User: How can a nanobody grip a site that combines a strand's exposed backbone, which needs hydrogen-bond partners, with nonpolar side chains that need cover? The target is the SEP domain of the Dictyostelium discoideum NSFL1 cofactor p47 homolog.

Target: VVEVKVTFWNQGFTIDDGPLRKYDNPENKELLDDIQRGIVPRELQKKATTPNGLSVTLINNHNQDYV

Starting nanobody: EVQLVESGGGLVQPGGSLRLSCAASGRISSSDIMAWYRQAPGKGRELVAGIISPRITSYADSVKGRFTISRDNAKNTLYLQMNSLRPEDTAVYYCAAILRPDNIPGLFDPSSVDYWGQGTLVTVSS

The predicted pose of the binder on its target:
């Protein structure tokens, strides 16, 4: 099972070590809706290389600025 | 209405393990969010771990790798396996249910919690 880390910051979220993605960007809406509903986002599923799929770990730092 | 009852707290030595359980009753579904929070003396209530679905979980940095959240939907029970316990883990641990989250950046804020359990004390001390 591949682990993907999604970190929530004050200004937006990051996926693993990737760039900051803003909460209000409509391009991110499907991903955030999927997470809120307990669905592994399809955008992230391409990281899975096995039938067991992905595990998503959420890190809540929303009261901290992205650095 | 949802009722949450925690159990499994107690006194344990540093490096020890405990497993907390939270029996949920009432109108809660497998798609509702459940979480564990803790409150140490003189501090605010903070997220320990949350579970949205079997593959989407959250952990505080201070417990990641040591604690494991899980949920048995057939028994309607939330678990927290706590390993490698430290004195800093001493707190009252609360089970929580979040039924209709509005915003993802505040998903696990204590103000987003719809139902709290009564708490179970964990003391990590020599």
């Amino acid at each position: 099972v591949v682990e993907v880390k999604v970190t929530f910051w004050n200004q937006g979220f990051t996926i693993d070590d990737g760039p900051l993605r803003k909460y209000d960007n409509p391009e991110n809406k499907e991903l955030l809706d999927d997470i809120q509903r307990g669905i592994v986002p399809r955008e992230l599923q391409k990281k899975a290389t096995t039938p067991n799929g992905l595990s998503v770990t959420l890190i809540n730092n929303h009261n901290q600025d992205y650095v | 209405e949802v009722q949450l009852v925690e159990s499994g707290g107690g006194l344990v030595q540093p490096g020890g393990s405990l497993r907390l359980s939270c029996a949920a009753s009432g109108r809660i579904s497998s798609s509702d969010i459940m979480a564990w929070y803790r409150q140490a003396p003189g501090k605010g209530r903070e997220l320990v771990a949350g579970i949205i679905s079997p593959r989407i979980t959250s952990y505080a940095d201070s417990v990641k790798g040591r604690f494991t959240i899980s949920r048995d939907n057939a028994k309607n029970t939330l678990y927290l396996q706590m390993n490698s316990l430290r004195p800093e883990d001493t707190a009252v641990y609360y089970c929580a249910a979040i039924l209709r989250p509005d915003n993802i950046p505040g998903l696990f804020d204590p103000s987003s919690v719809d139902y709290w359990g009564q708490g179970t004390l964990v003391t990590v001390s020599s």

Reply: The structures are models, so every effect on binding is a prediction, not a measurement. Numbering is sequential along each chain, and residues are the binder's unless marked as the target's.

In CDR2, R55 and T57 pair with the target strand through their backbones, while I56 lies against target I35, G38, I39, V40, V56 and L58. From CDR3, I104 meets target F8, L32, I35 and Q36. Each step is compared with the template, the best design so far.

User: What does I33->H/I56->E/I104->W do?

Reply: Predicted affinity is far lower. No reliable binding arrangement emerges. Putting a charge in I56's nonpolar surroundings is a plausible cause, but the three mutations cannot be separated.

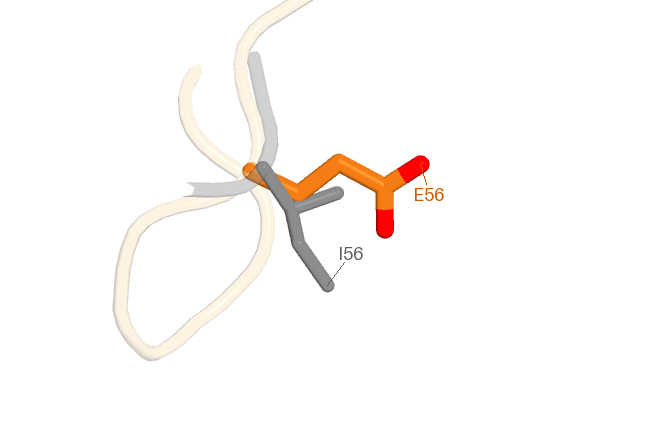
I56->E, with the old binder overlaid on the new pose and no target residue near enough to draw; close-ups show old side chains gray, new ones orange and target residues blue. Only one of the repeated predictions is pictured each time, with dashes for its possible hydrogen bonds; the discussion ignores those that don't recur across predictions.

User: And S58->A/P101->L?

Reply: This is expected to help, and becomes the template. Both positions give up hydrogen bonds but still rest against target L58 and Q36, respectively. Y59 gains a backbone bond to target L58, so longer strand pairing may explain the benefit.

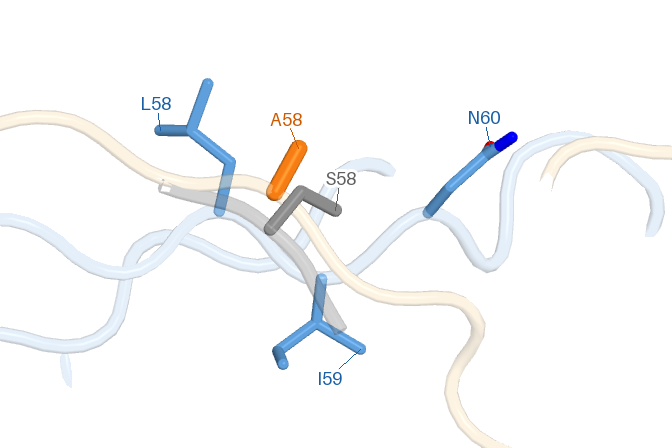
S58->A beside target L58, I59 and N60.

User: What about S53->A/T57->W?

Reply: The pair is predicted to impair binding. W57 keeps the strand pairing and reaches target S55, but A53 lacks the hydroxyl that bonds to target G38's backbone. That loss may outweigh the added surface.

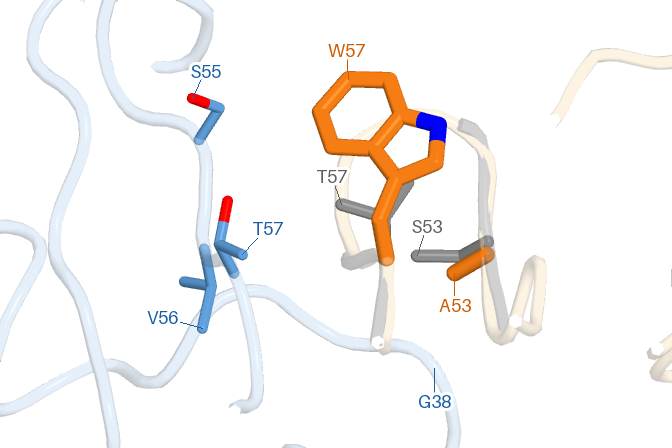
T57->W and S53->A with target G38, S55, V56 and T57.

User: How does L101->I/P105->G fare?

Reply: It is computed to be slightly favorable and is carried forward. Neither new residue holds a steady contact. The effect may be indirect: I104 moves from target Q36 to target L58, and R55 gains a bond to target L54's backbone.

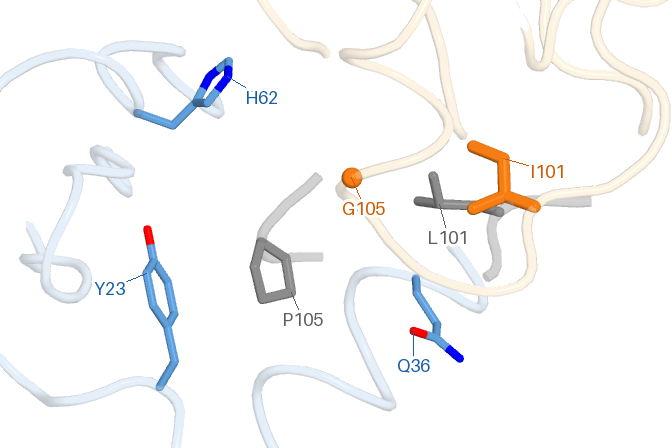
L101->I and P105->G with target Y23, Q36 and H62.

User: What comes of N103->S/L107->V?

Reply: These mutations are expected to hurt. Position 103 still only grazes target Q36, and 107 has no lasting contact either way. Elsewhere, R55 loses contacts and K64 approaches target K5, where like charges may repel.

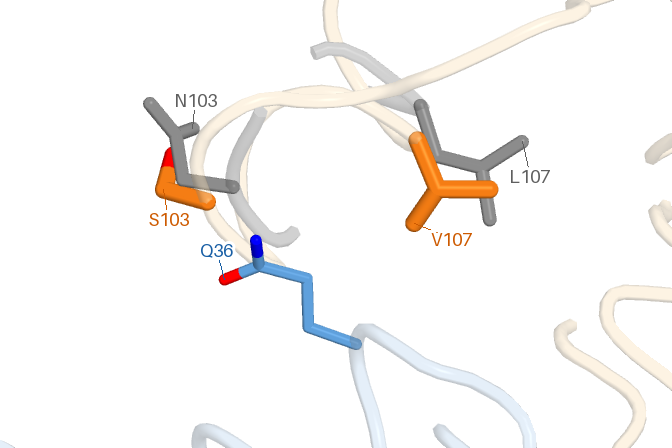
N103->S and L107->V with target Q36.

User: And A58->S/I101->L/N103->S?

Reply: Predicted affinity is lower. S58 regains its hydrogen bond to target L58's backbone, while Y59 loses its own. This mirrors the earlier change at 58 and suggests that the hydroxyl competes with strand pairing.

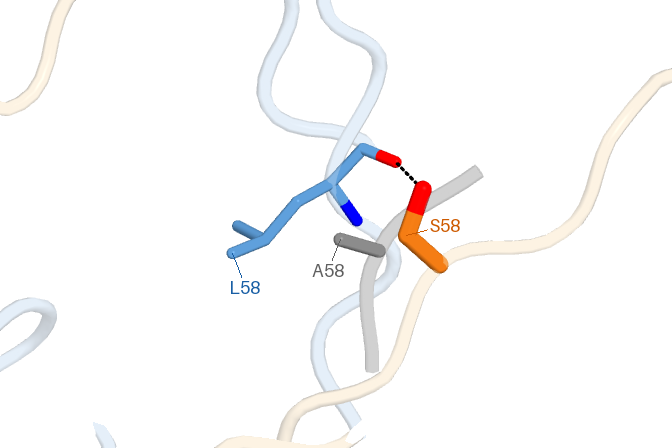
A58->S beside target L58.

User: What does L99->R do alone?

Reply: It is predicted to improve binding slightly, so R99 joins the template. Neither side chain steadily touches the target, and the contacts leave the gain unexplained.

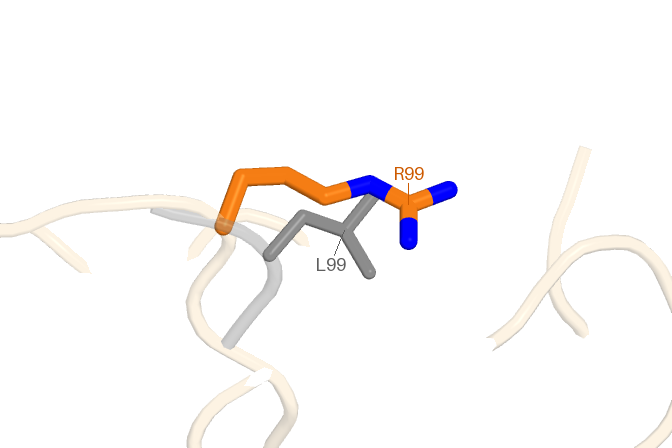
L99->R, with no target residue near enough to draw.

User: How about R55->Y/N103->S/G106->S?

Reply: Predicted affinity is about the same, and the template stays. Y55 keeps contact with target V40 but drops arginine's bonds to the backbone of target N52 and L54. Position 103 loses a backbone bond to target Q36, and 106 remains uninvolved. The contacts do not show what offsets these losses.

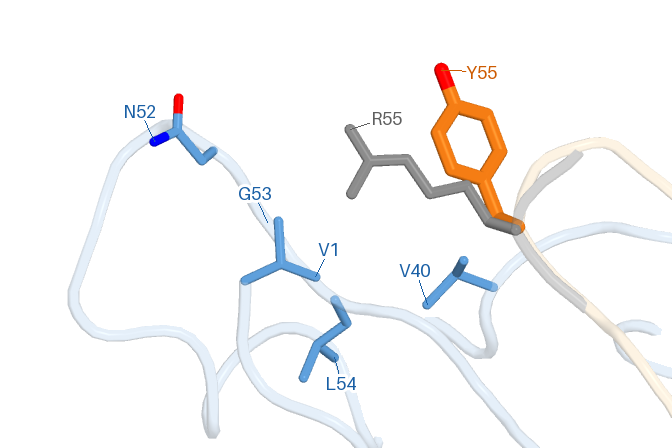
R55->Y with target V40, N52, G53 and L54.

User: And R55->Y by itself?

Reply: That is computed to be unfavorable. The same two side-chain bonds disappear, although pairing with target V56 survives. Arginine's flexible chain and multiple hydrogen-bond donors probably suit these backbone carbonyls better than tyrosine does. The accompanying serines in the previous step apparently compensate.

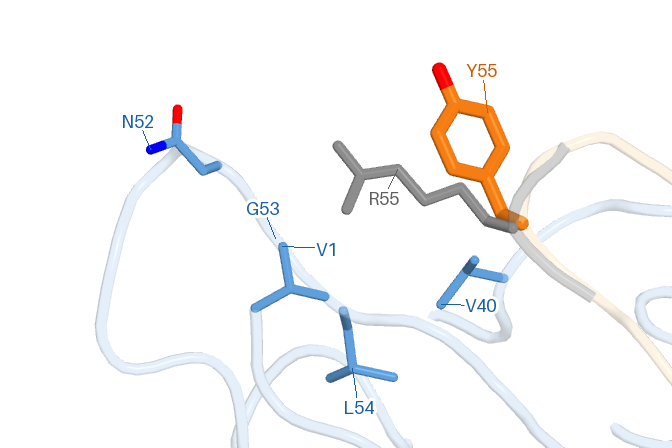
R55->Y near target V40, N52 and L54.

User: What about R55->L/I101->P?

Reply: This step is expected to hurt. Leucine covers target V40, but its side chain cannot donate hydrogen bonds to target N52 or L54. P101 only brushes target Q36, and N103 loses its bond there, so either mutation could contribute.

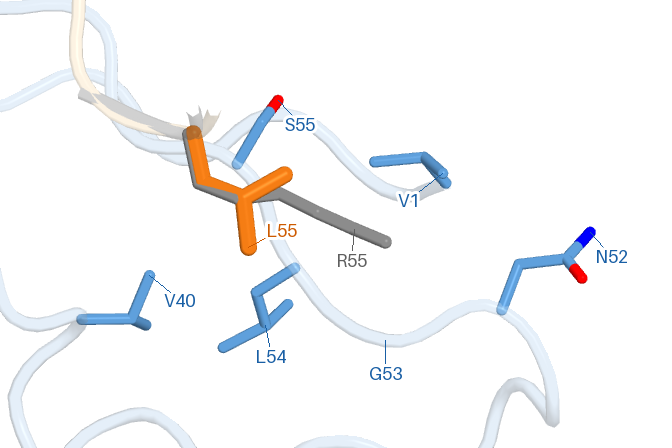
R55->L with target V40, N52, L54 and S55.

User: What happens with A58->W/I104->W?

Reply: Predicted affinity falls sharply. W104 touches more residues than isoleucine, adding target Y23, L32 and Q36, and W58 still meets target L58. However, Y59 loses its backbone bonds to target L58 and N60. The added bulk may pry the paired strands apart.

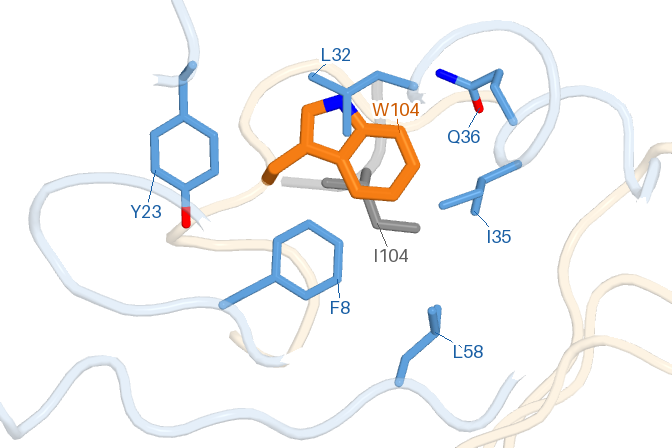
I104->W among target F8, Y23, L32, I35, Q36 and L58.

User: And G105->P?

Reply: The computed effect is roughly neutral, so G105 stays. Proline gains contact with target F8, Y23 and H62, while F108 loses its hold on target F8 and H62. The loop seems to trade one way of covering this patch for another.

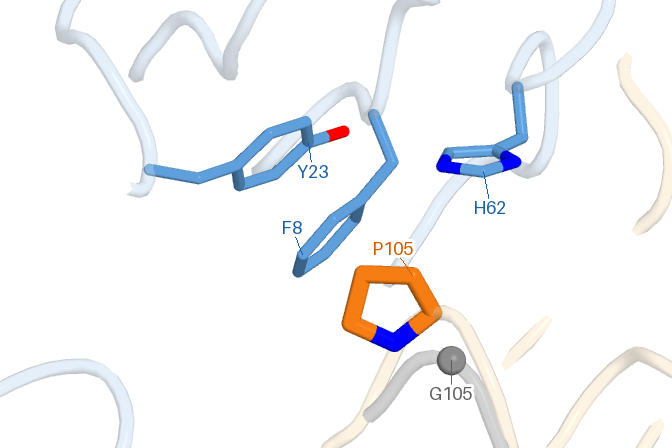
G105->P with target F8, Y23 and H62.

User: How does R55->G/I56->V fare?

Reply: It is predicted to impair binding severely, leaving no dependable model of the complex. Glycine removes the side chain that reaches target N52 and L54 and loosens the backbone, while valine offers less nonpolar surface. Both could weaken the CDR2 anchor.

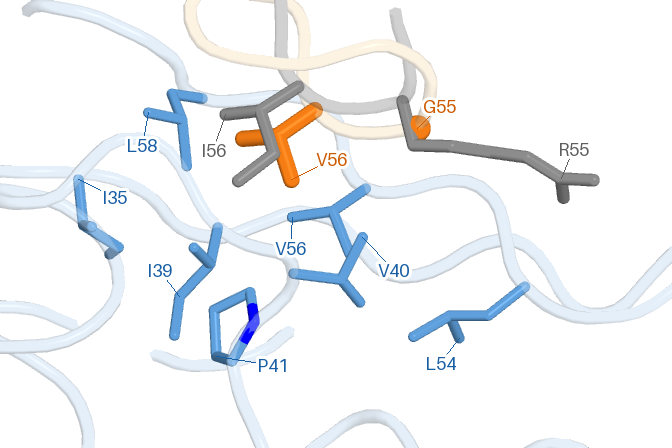
I56->V and R55->G with target I35, I39, V40, L54, V56 and L58.

User: What about R55->N/Y59->T?

Reply: The combination is computed to be unfavorable. N55 keeps the bond to target L54 but loses target N52 and V40. T59 no longer pairs with target L58 and N60, the binder shifts, and D61 loses target I59 and N61. Both ends of the paired segment appear to suffer.

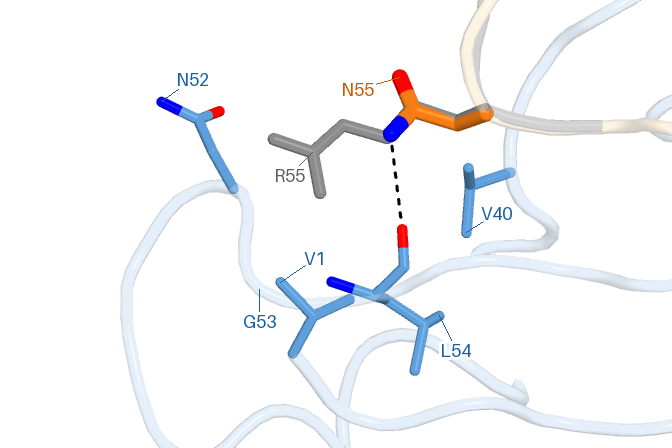
R55->N with target V40, N52, G53 and L54.

User: And I101->L/N103->S/P110->A?

Reply: Predicted affinity is higher, making this the template. The contacts offer no explanation: positions 101 and 103 now only skim target Q36, and 110 has no steady contact before or after. Removing proline might relax CDR3, but that mutation is not tested alone.

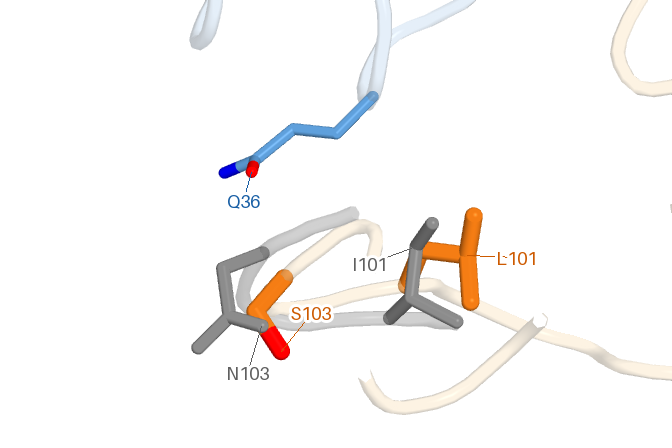
I101->L and N103->S beside target Q36.

User: What does I56->W/A58->F do?

Reply: It is expected to hurt greatly. W56 reaches target P41 and L54, and F58 adds target V56, but the binder shifts. R55 and T57 lose backbone bonds to target V56 and L58, respectively, suggesting that the rings fit only at the expense of strand pairing.

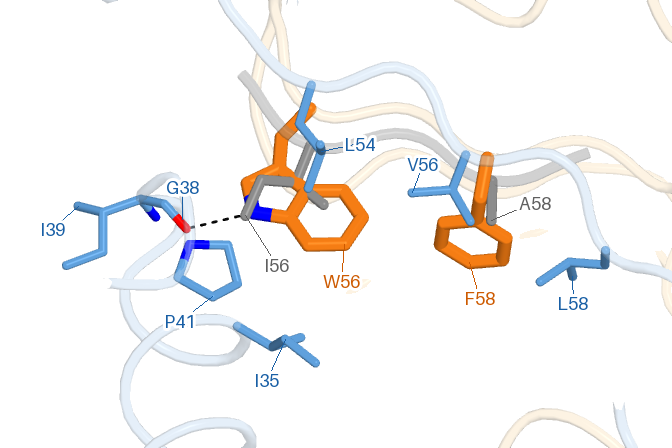
I56->W and A58->F, with the old binder overlaid on the new pose, near target I39, P41, L54, V56 and L58.

User: How about I52->L/A58->S/L101->P?

Reply: This is computed to be strongly unfavorable. Position 52 stays marginal, S58 still touches target L58, and P101 gains a backbone bond to target Q36. I104 loses target L58, but such modest changes do not account for the size of the drop.

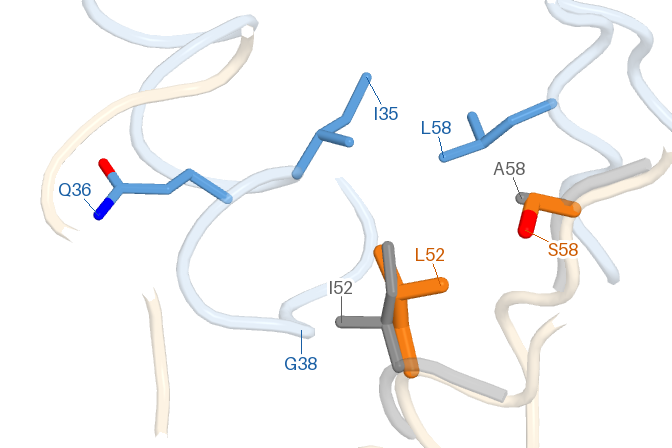
I52->L and A58->S with target I35, Q36, G38 and L58.

User: Which design is best overall, and what does this target want?

Reply: The best carries S58->A/L99->R/P101->L/N103->S/P105->G/P110->A, with a confidently modelled interface and far higher predicted affinity than the start.

Its sequence: EVQLVESGGGLVQPGGSLRLSCAASGRISSSDIMAWYRQAPGKGRELVAGIISPRITAYADSVKGRFTISRDNAKNTLYLQMNSLRPEDTAVYYCAAIRRLDSIGGLFDASSVDYWGQGTLVTVSS

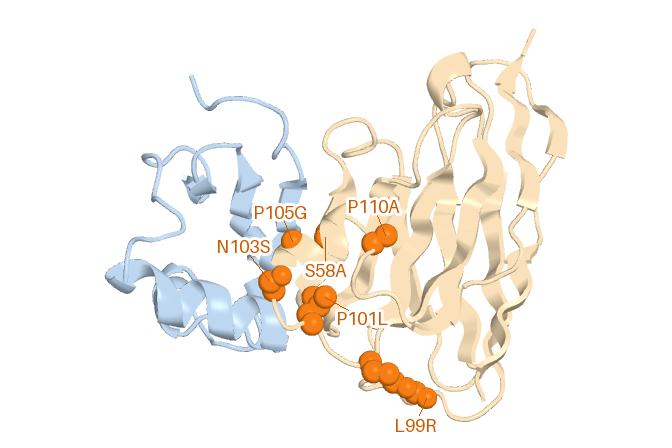
The final complex, with the target pale blue, the binder pale orange and mutated side chains as orange spheres.

The predictions favor a binder that extends the target's sheet, with the backbones of R55, T57, Y59 and D61 pairing along target V56, L58 and N60. They favor arginine at 55 to reach backbone carbonyls and, on evidence from combined mutations, isoleucine at 56 for the nonpolar patch, a small alanine at 58, tyrosine at 59 and a hydroxyl at 53 for target G38.

In CDR3, nonpolar I104 and F108 cover target F8, and D102's backbone bonds to target Q36, while position 105 accepts glycine or proline. The predictions argue against combinations that charge or shrink position 56, or put large rings at 56, 58 and 104. Extra contact is not expected to help when it costs strand pairing.